Designing a nanobody against a SelT/SelW/SelH family protein

The surface covered by this nanobody is a mostly helical face of a SelT/SelW/SelH family protein from an unclassified Psychrilyobacter. Helical stretches from the first half and the end of the chain form it, together with adjoining loops, and charged side chains lie among hydrophobic ones.

Target sequence: MKPVLSIEFCISCGYEKRALTLMETFVRLYKNDVSSFNLIPSSGGAFEIKFEDLLIFSKRSEDRFPITEELLRTLDEKIRDKK

Starting nanobody (VHH): QVQLVESGGGLVQAGGSLRLSCAASGFTFGSYIGYWYRQAPGKEREWVAAIASFKDRGRYADSVKGRFTISRDNAKNTVYLQMNSLKPEDTAVYYCNVLVLSDGPDNEDYWGQGTQVTVSA

Structure prediction before any mutation:
């Protein structure tokens, strides 16, 4: 079963454009490796990225937005491990 | 103005090989993902391959796995597609696409004009 890739983002904070931009990159690179891509509206300054049940980036923990290249390196490893 | 220029297309017999190049002019990319797409007459454009600027290994559509290899040379701002064991069904216009990655709210998306690949039976 192919994994799920999600972005939980604070909609009240105006993070939807960042979430959509990052999701574009995910979809265009991983469309054959992932069963679904989820955008999850949230609150409290969230910008949280999960691969299945694994939290691979947390704005709550890091107090910053993710660096896209770092996320892609991590995702490549996780996708390879699921194969 | 940024421009992507494809080259290397042409007519080849089935079983043959071609190497496509896609060179950027007008600037140097930072982090990016290079793509190849193709569109056969009367069909929708389809994704062929992708490679991130910081990786050596590409990703491929099932129809081309094992036959095509995407690569890149960051020093030359160039993305390549090596096409081996070509089949008539690979006949299409091949488009280079570069998505320049952003850590903020906007990516930059650039497309070439396309190069014709024709594979005769």
């Amino acid at each position: 079963m192919k994994p799920v890739l999600s972005i939980e983002f604070c909609i009240s904070c105006g993070y939807e454009k960042r979430a959509l931009t990052l999701m574009e990159t995910f979809v265009r690179l991983y469309k054959n490796d992932v069963s679904s891509f989820n955008l999850i509206p949230s609150s409290g300054g969230a910008f949280e990225i999960k691969f299945e049940d694994l939290l691979i980036f947390s704005k709550r923990s890091e107090d910053r937005f993710p660096i896209t290249e770092e996320l892609l390196r991590t995702l490549d490893e996780k996708i390879r491990d699921k194969k | 103005q940024v421009q992507l220029v494809e080259s290397g297309g042409g007519l080849v017999q089935a079983g043959g090989s071609l190497r496509l190049s896609c060179a950027a002019s007008g600037f140097t990319f930072g982090s990016y993902i290079g793509y190849w797409y193709r569109q056969a007459p009367g069909k929708e454009r389809e994704w062929v391959a992708a490679i991130a600027s910081f990786k050596d290994r590409g990703r491929y559509a099932d129809s081309v796995k094992g036959r095509f290899t995407i690569s890149r040379d960051n020093a030359k701002n160039t993305v390549y597609l090596q096409m081996n064991s070509l089949k008539p069904e690979d006949t299409a216009v091949y488009y280079c696409n570069v998505l320049v990655l952003s850590d903020g709210p906007d990516n930059e998306d650039y497309w070439g004009q396309g190069t014709q690949v024709t594979v005769s039976a």

All structures and changes in binding described here come from computation, not measurement. Numbering runs sequentially along each chain and follows no antibody scheme. Target residues are always identified as such; all others belong to the nanobody, whose binding loops are CDR1, CDR2 and CDR3. Each mutant is made from, and compared with, the parent sequence, meaning the best design so far.

1. Problem: What does F54→V in CDR2 do to predicted binding? Solution: It causes a large predicted loss. The F54 ring rests against target E69, L72 and R73, whereas the mutant cannot be placed reliably on the target. Valine is probably too short to cover that patch. The parent sequence stays.

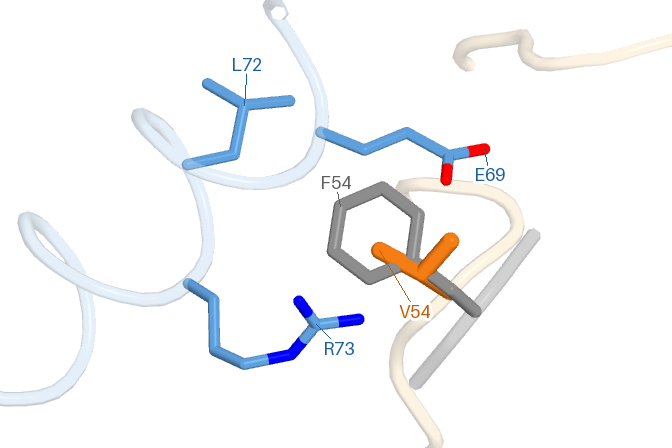
F54→V beside target E69, L72 and R73, with the old side chain in gray, the new one in orange and target residues in blue. In every panel, a dashed line is a polar contact in that particular model; a bond that most other predictions lack is treated as absent in the text.

2. Problem: How does S102→Q in CDR3 fare? Solution: It ranks about the same and is not kept. S102 hydrogen-bonds to target T68 through its backbone, while glutamine only grazes that residue. This bond alone appears dispensable.

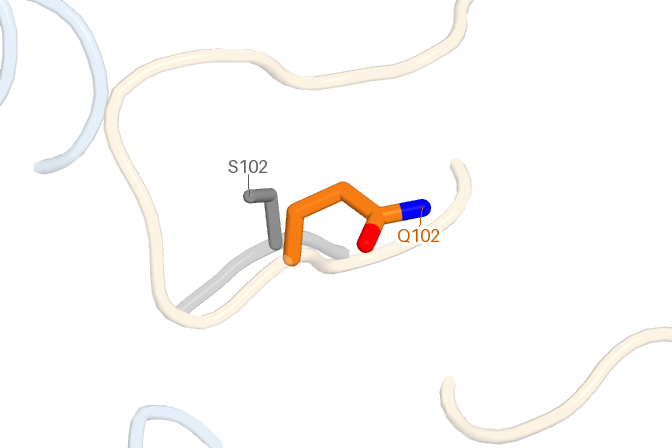
A close view of S102→Q.

3. Problem: What follows from combining R59→K in CDR2 with D103→V in CDR3? Solution: Predicted binding is essentially unchanged, and neither mutation is kept. Lysine preserves arginine's packing against target L29 and Y30 and its salt bridge to target D33, but loses the bridge to target D76. Valine gives up aspartate's hydrogen bonds to target R18 and T68 and its contact with target I67. Nearby S102 and N107 also lose hydrogen bonds. The contacts do not explain why this costs so little.

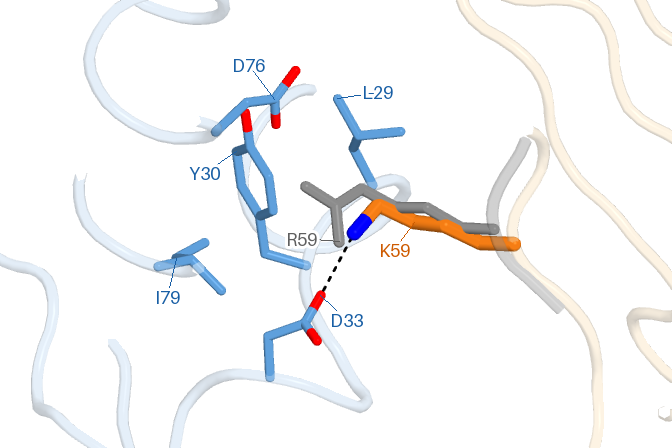
R59→K with target L29, Y30, D33, D76 and I79.

4. Problem: Where does the CDR3 mutant N107→E rank? Solution: Far lower, so it is discarded. N107 lies against target T21 and hydrogen-bonds to its backbone, as well as to target E24 and T25. No dependable bound structure emerges for the mutant. Plausibly the longer glutamate, unable to donate hydrogen bonds, fits poorly and is repelled by target E24.

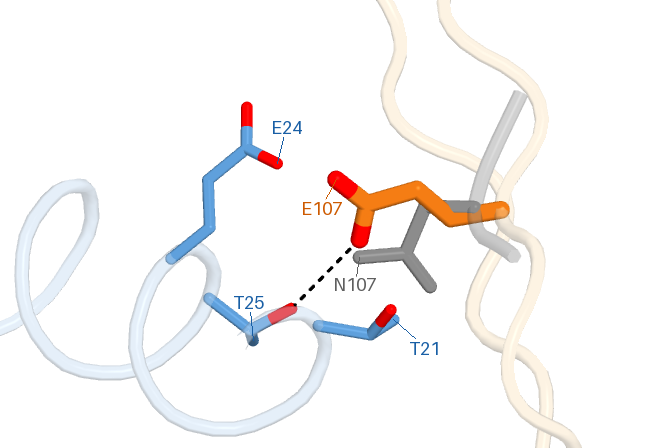
N107→E with target T21, E24 and T25.

5. Problem: What is the effect of P105→Q in CDR3? Solution: The mutant ties with the parent sequence and is set aside. Glutamine loses proline's contact with target K17 but keeps the backbone hydrogen bond to target T21. Nearby, L101 gains packing while D103 and N107 lose some. The proline ring seems unnecessary.

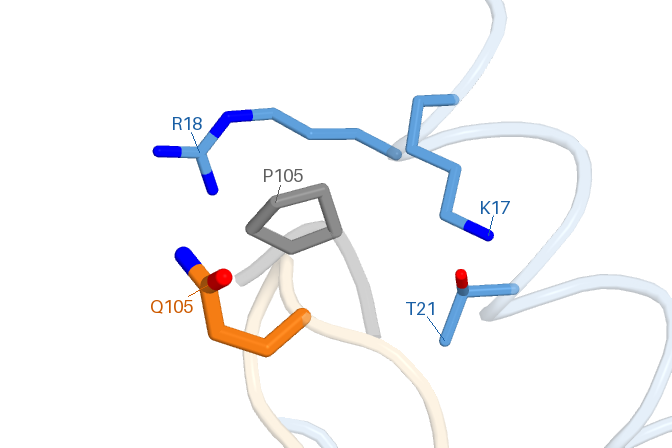
P105→Q with target K17, R18 and T21.

6. Problem: How does K55→I in CDR2 compare with the parent sequence? Solution: It is a better predicted binder and becomes the new parent sequence. K55 forms a salt bridge with target D76 but sits near the positive target R80. Isoleucine still rests against target D76, R57 takes over the salt bridge, and the F54 backbone gains a hydrogen bond to target R73. These gains and the relief of repulsion may outweigh contacts lost by L99 and N107.

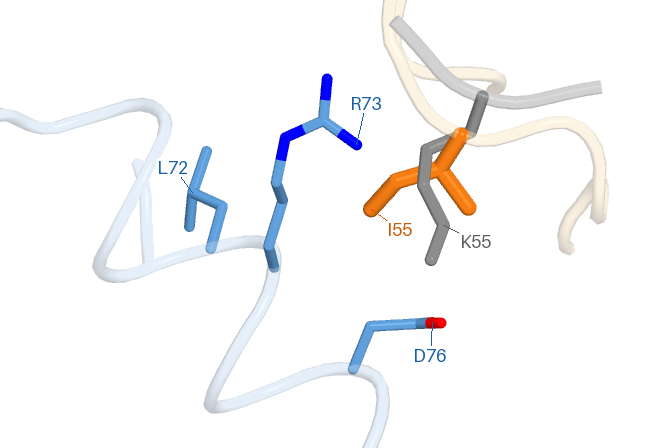
K55→I with target L72, R73 and D76.

7. Problem: What happens when CDR3 receives both D103→N and D106→E? Solution: The pair brings a predicted gain and is carried forward. N103 retains the contacts with target R18, I67 and the T68 backbone, losing the hydrogen bond to that threonine's side chain. E106 lies against target K17, with which D106 formed a salt bridge. The contacts offer no clear reason for the gain, and neither mutation can be credited alone.

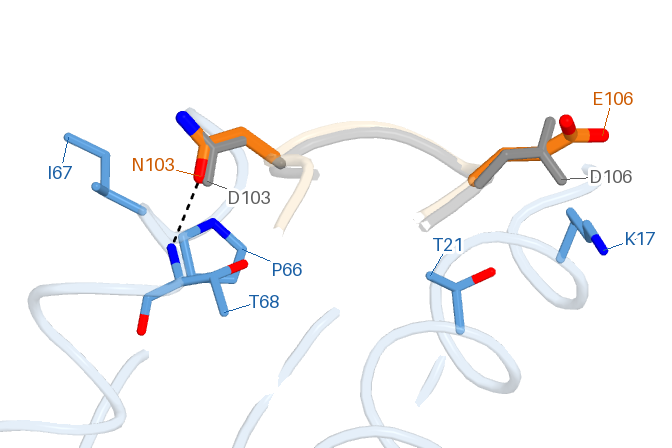
D103→N and D106→E with target K17, T21, P66, I67 and T68.

8. Problem: What does E108→D in CDR3 do to the ranking? Solution: It leaves it much the same, and E108 stays. Neither side chain makes lasting contact with the target, so shortening the acid presumably has little to disturb.

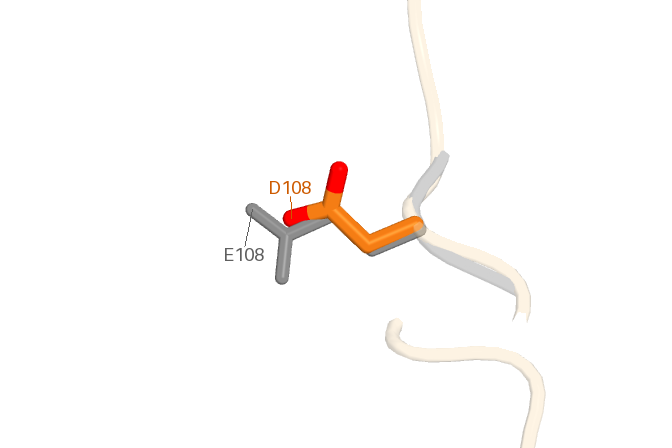
A close view of E108→D.

9. Problem: How does Y35→E in CDR1 fare together with N97→W in CDR3? Solution: The mutant underperforms in silico and is dropped. E35 adds a salt bridge to target R28, which tyrosine only leans against, and W97 replaces a hydrogen bond to that arginine with packing. I33, A52 and L99 gain contacts, but L101 leaves target T68 and N107 loses its bond to target T25. The pair may shift the interface unfavorably, though their separate effects are unknown.

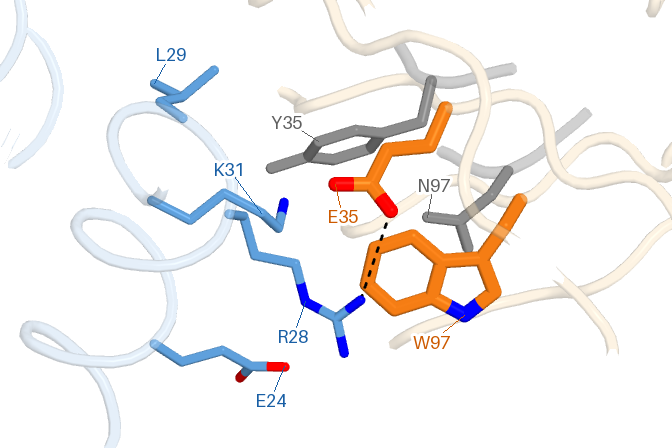
Y35→E and N97→W with target E24, R28, L29 and K31.

10. Problem: What results from E106→G in CDR3? Solution: There is no appreciable predicted gain or loss, so E106 remains. Side-chain contact with target K17 gives way to a backbone hydrogen bond to target T21, which P105 no longer makes. N107 trades packing for hydrogen bonds to target T21 and E24. The loop seems able to compensate by rearranging.

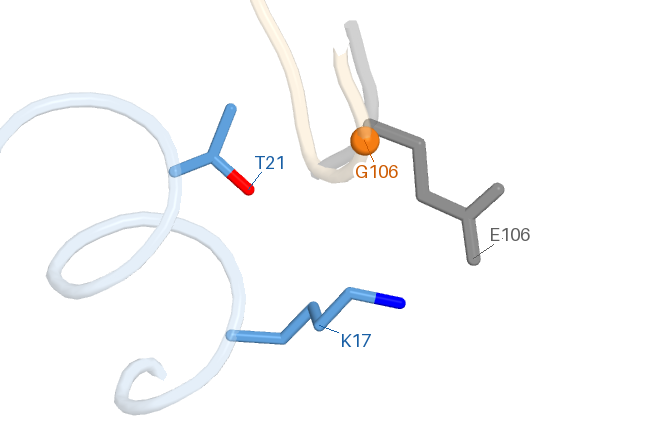
E106→G with target K17 and T21.

11. Problem: Where does a mutant with N97→V and G104→A, both in CDR3, rank? Solution: Far below the parent sequence, which is retained. Valine cannot make asparagine's side-chain hydrogen bond to target R28, and framework Y37 loses its own bond to that arginine. Alanine, like glycine, hardly meets the target, but S102 and N103 lose contacts with target T68 and I67. A disrupted arginine site, a distorted loop or both could be responsible.

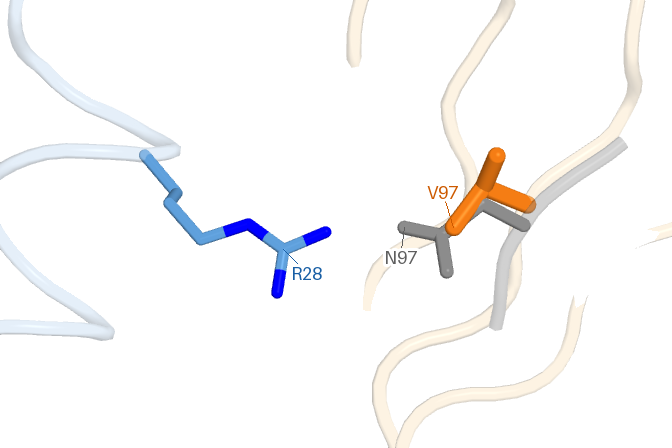
N97→V with target R28.

12. Problem: What is the effect of F54→R in CDR2? Solution: Predicted binding is weaker, and F54 stays. Arginine forms a salt bridge with target E69 but loses phenylalanine's contacts with target L72 and R73. New contacts from S31, S53 and I55 do not make up the difference. Together with the valine result, this suggests that the patch favors a broad hydrophobic ring.

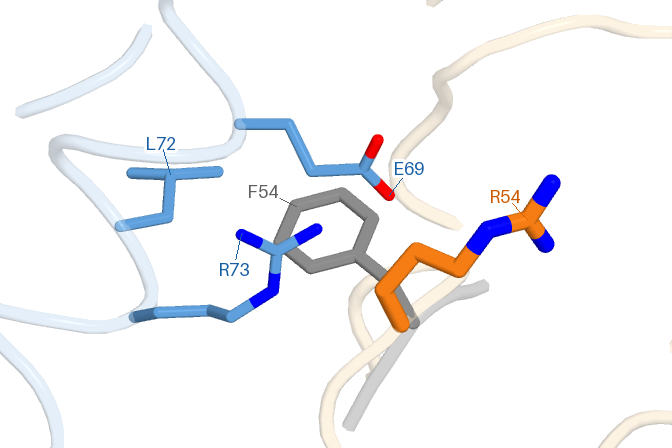
F54→R with target E69, L72 and R73.

13. Problem: What follows from pairing I33→L in CDR1 with R57→H in CDR2? Solution: The mutant is a poorer predicted binder and is not kept. Leucine touches target L29 just as isoleucine does. Histidine stays against target R80, without arginine's like-charge pairing, and exchanges the salt bridge to target D76 for a hydrogen bond. Either the altered branching at 33 or the change at 57 could account for the loss.

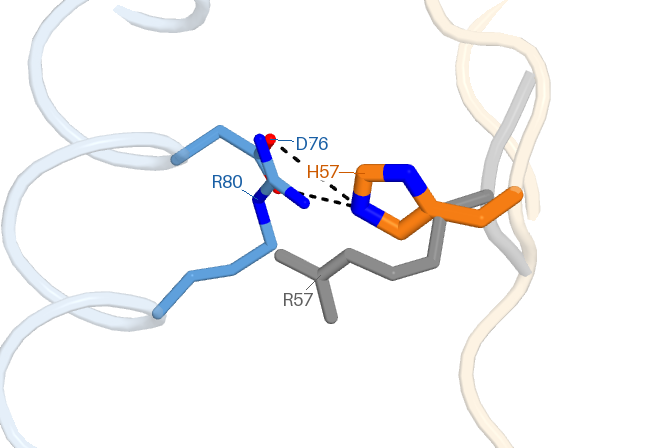
R57→H with target D76 and R80.

14. Problem: How does R57→L in CDR2 fare on its own? Solution: It ranks level with the parent sequence, so R57 remains. Leucine keeps the contact with target R80 while shedding both the repulsion from it and the salt bridge to target D76, effects that may cancel. This casts some suspicion on I33→L in the previous mutant, although histidine could carry its own penalty.

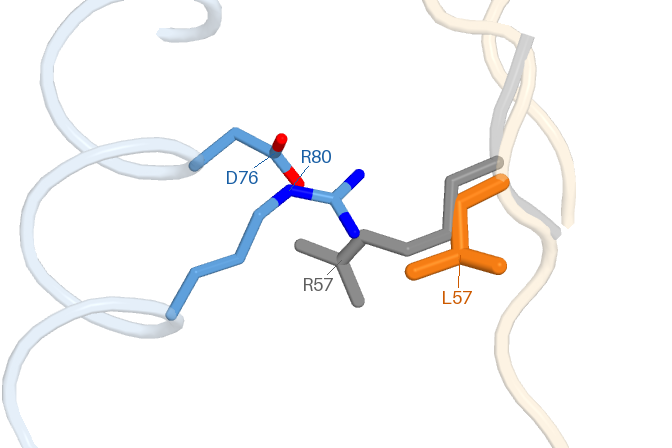
R57→L with target D76 and R80.

15. Problem: What does Y35→F in CDR1 do to predicted binding? Solution: The mutant outperforms the parent sequence in silico and replaces it. Both rings lie against target R28, so the contacts do not explain the gain. One possibility is that tyrosine's hydroxyl is partly buried without a good partner, making the plain ring a better fit.

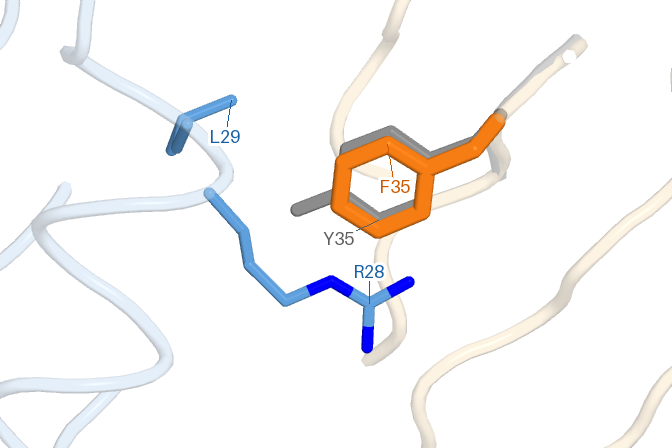
Y35→F with target R28 and L29.

16. Problem: What results from D109→N in CDR3? Solution: Predicted binding holds steady, and the mutation is not adopted. D109 forms a salt bridge with target R28 but lies near the negative target E24. Neutral asparagine scarcely contacts either, so attraction and repulsion probably disappear in similar measure. Framework W47 also gains a hydrogen bond to the backbone of target R28.

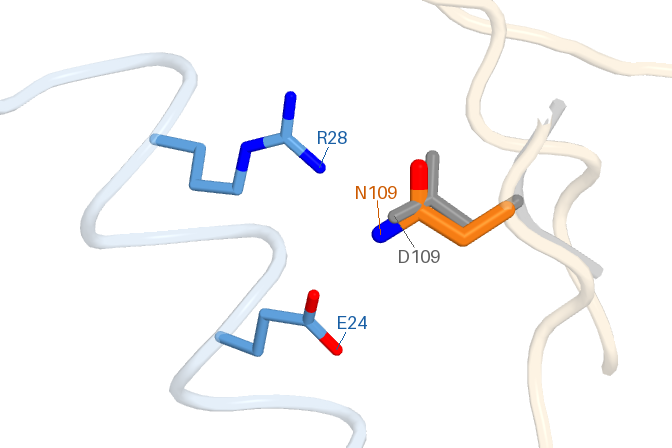
D109→N with target E24 and R28.

17. Problem: How does R59→S in CDR2 compare with the parent sequence? Solution: It brings a predicted loss, so R59 stays. Arginine stretches across target L29 and Y30 and pairs with target D33 and D76, whereas serine merely brushes target L29. Since lysine is tolerated in mutant 3, length and positive charge appear to be what this position needs.

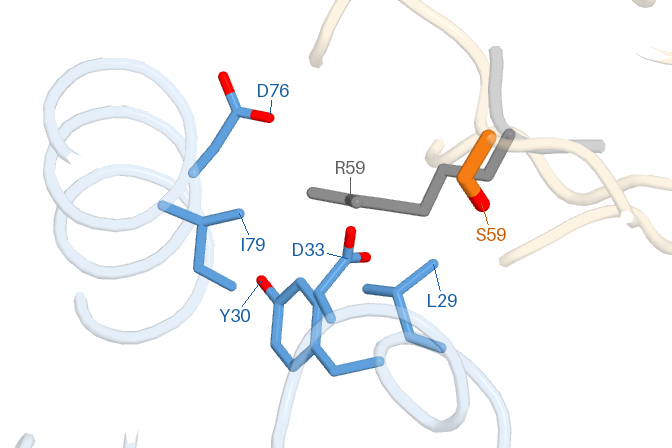
R59→S with target L29, Y30, D33, D76 and I79.

18. Problem: Where does the CDR3 mutant N103→H rank? Solution: Lower, and it is discarded. Histidine loses asparagine's hydrogen bonds to target R18 and T68 and most of its contact with target I67. S102 and P105 lose contacts too. Valine gives up similar interactions in mutant 3 without an overall penalty, so the bulk of the ring may be the real difficulty.

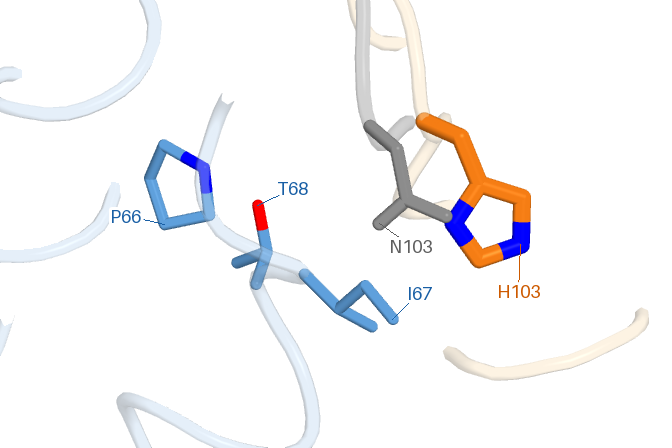
N103→H with target P66, I67 and T68.

19. Problem: What is the effect of S102→P in CDR3? Solution: Predicted binding weakens, and S102 is retained. Proline, which has no backbone NH, loses the hydrogen bond to target T68. N103 also loses contacts with target R18 and I67, and Y37 its bond to target R28. Because glutamine forfeits the bond to target T68 harmlessly, the likelier cause is that proline's rigidity reshapes the loop.

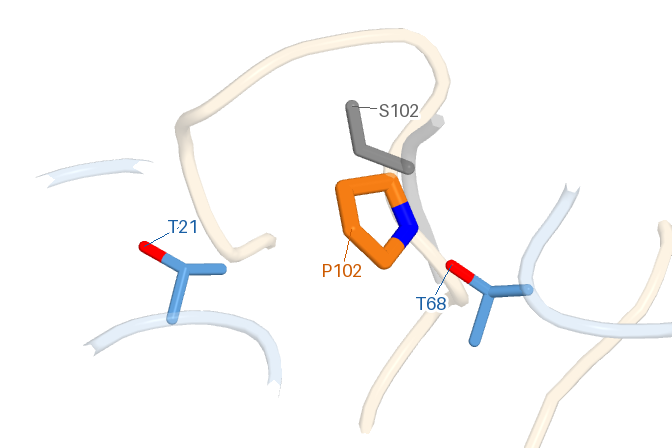
S102→P with target T21 and T68.

The best design overall is mutant 15, which carries Y35→F, K55→I, D103→N and D106→E. It ranks far higher than the starting nanobody, although its interface is predicted with only moderate confidence.

Final sequence: QVQLVESGGGLVQAGGSLRLSCAASGFTFGSYIGFWYRQAPGKEREWVAAIASFIDRGRYADSVKGRFTISRDNAKNTVYLQMNSLKPEDTAVYYCNVLVLSNGPENEDYWGQGTQVTVSA

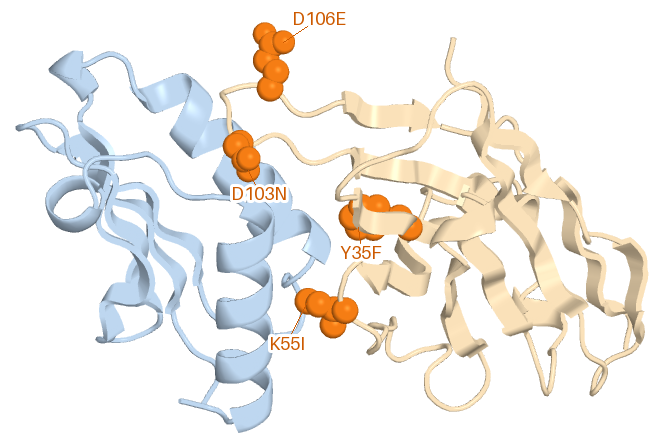
The whole final complex, with the target in pale blue, the nanobody in pale orange and the side chains that differ from the start as orange spheres.

Against this target, the predictions favor a CDR2 with an aromatic ring at 54 to cover target E69, L72 and R73, and a long, positive side chain at 59 to reach target L29, Y30 and D33. At 55, near target D76 and R80, they prefer hydrophobic isoleucine to lysine. Around target R28, they favor phenylalanine at 35, with N97 and Y37 supplying hydrogen bonds, though neither of those is tested alone.

In CDR3, the predictions favor asparagine at 107, facing target T21 and T25. They also favor N103 and E106 as a pair, the first beside target I67 and T68 and the second forming a salt bridge with target K17 in the final model. Positions 57, 105, 106, 108 and 109 each accept a substitution with little predicted effect.

The single changes to avoid are valine or arginine at 54, serine at 59, proline at 102, histidine at 103 and glutamate at 107. The disfavored pairs are Y35→E with N97→W, N97→V with G104→A, and I33→L with R57→H. On this charged surface, an added salt bridge does not guarantee a predicted gain: side-chain fit and neighboring charges appear to matter at least as much.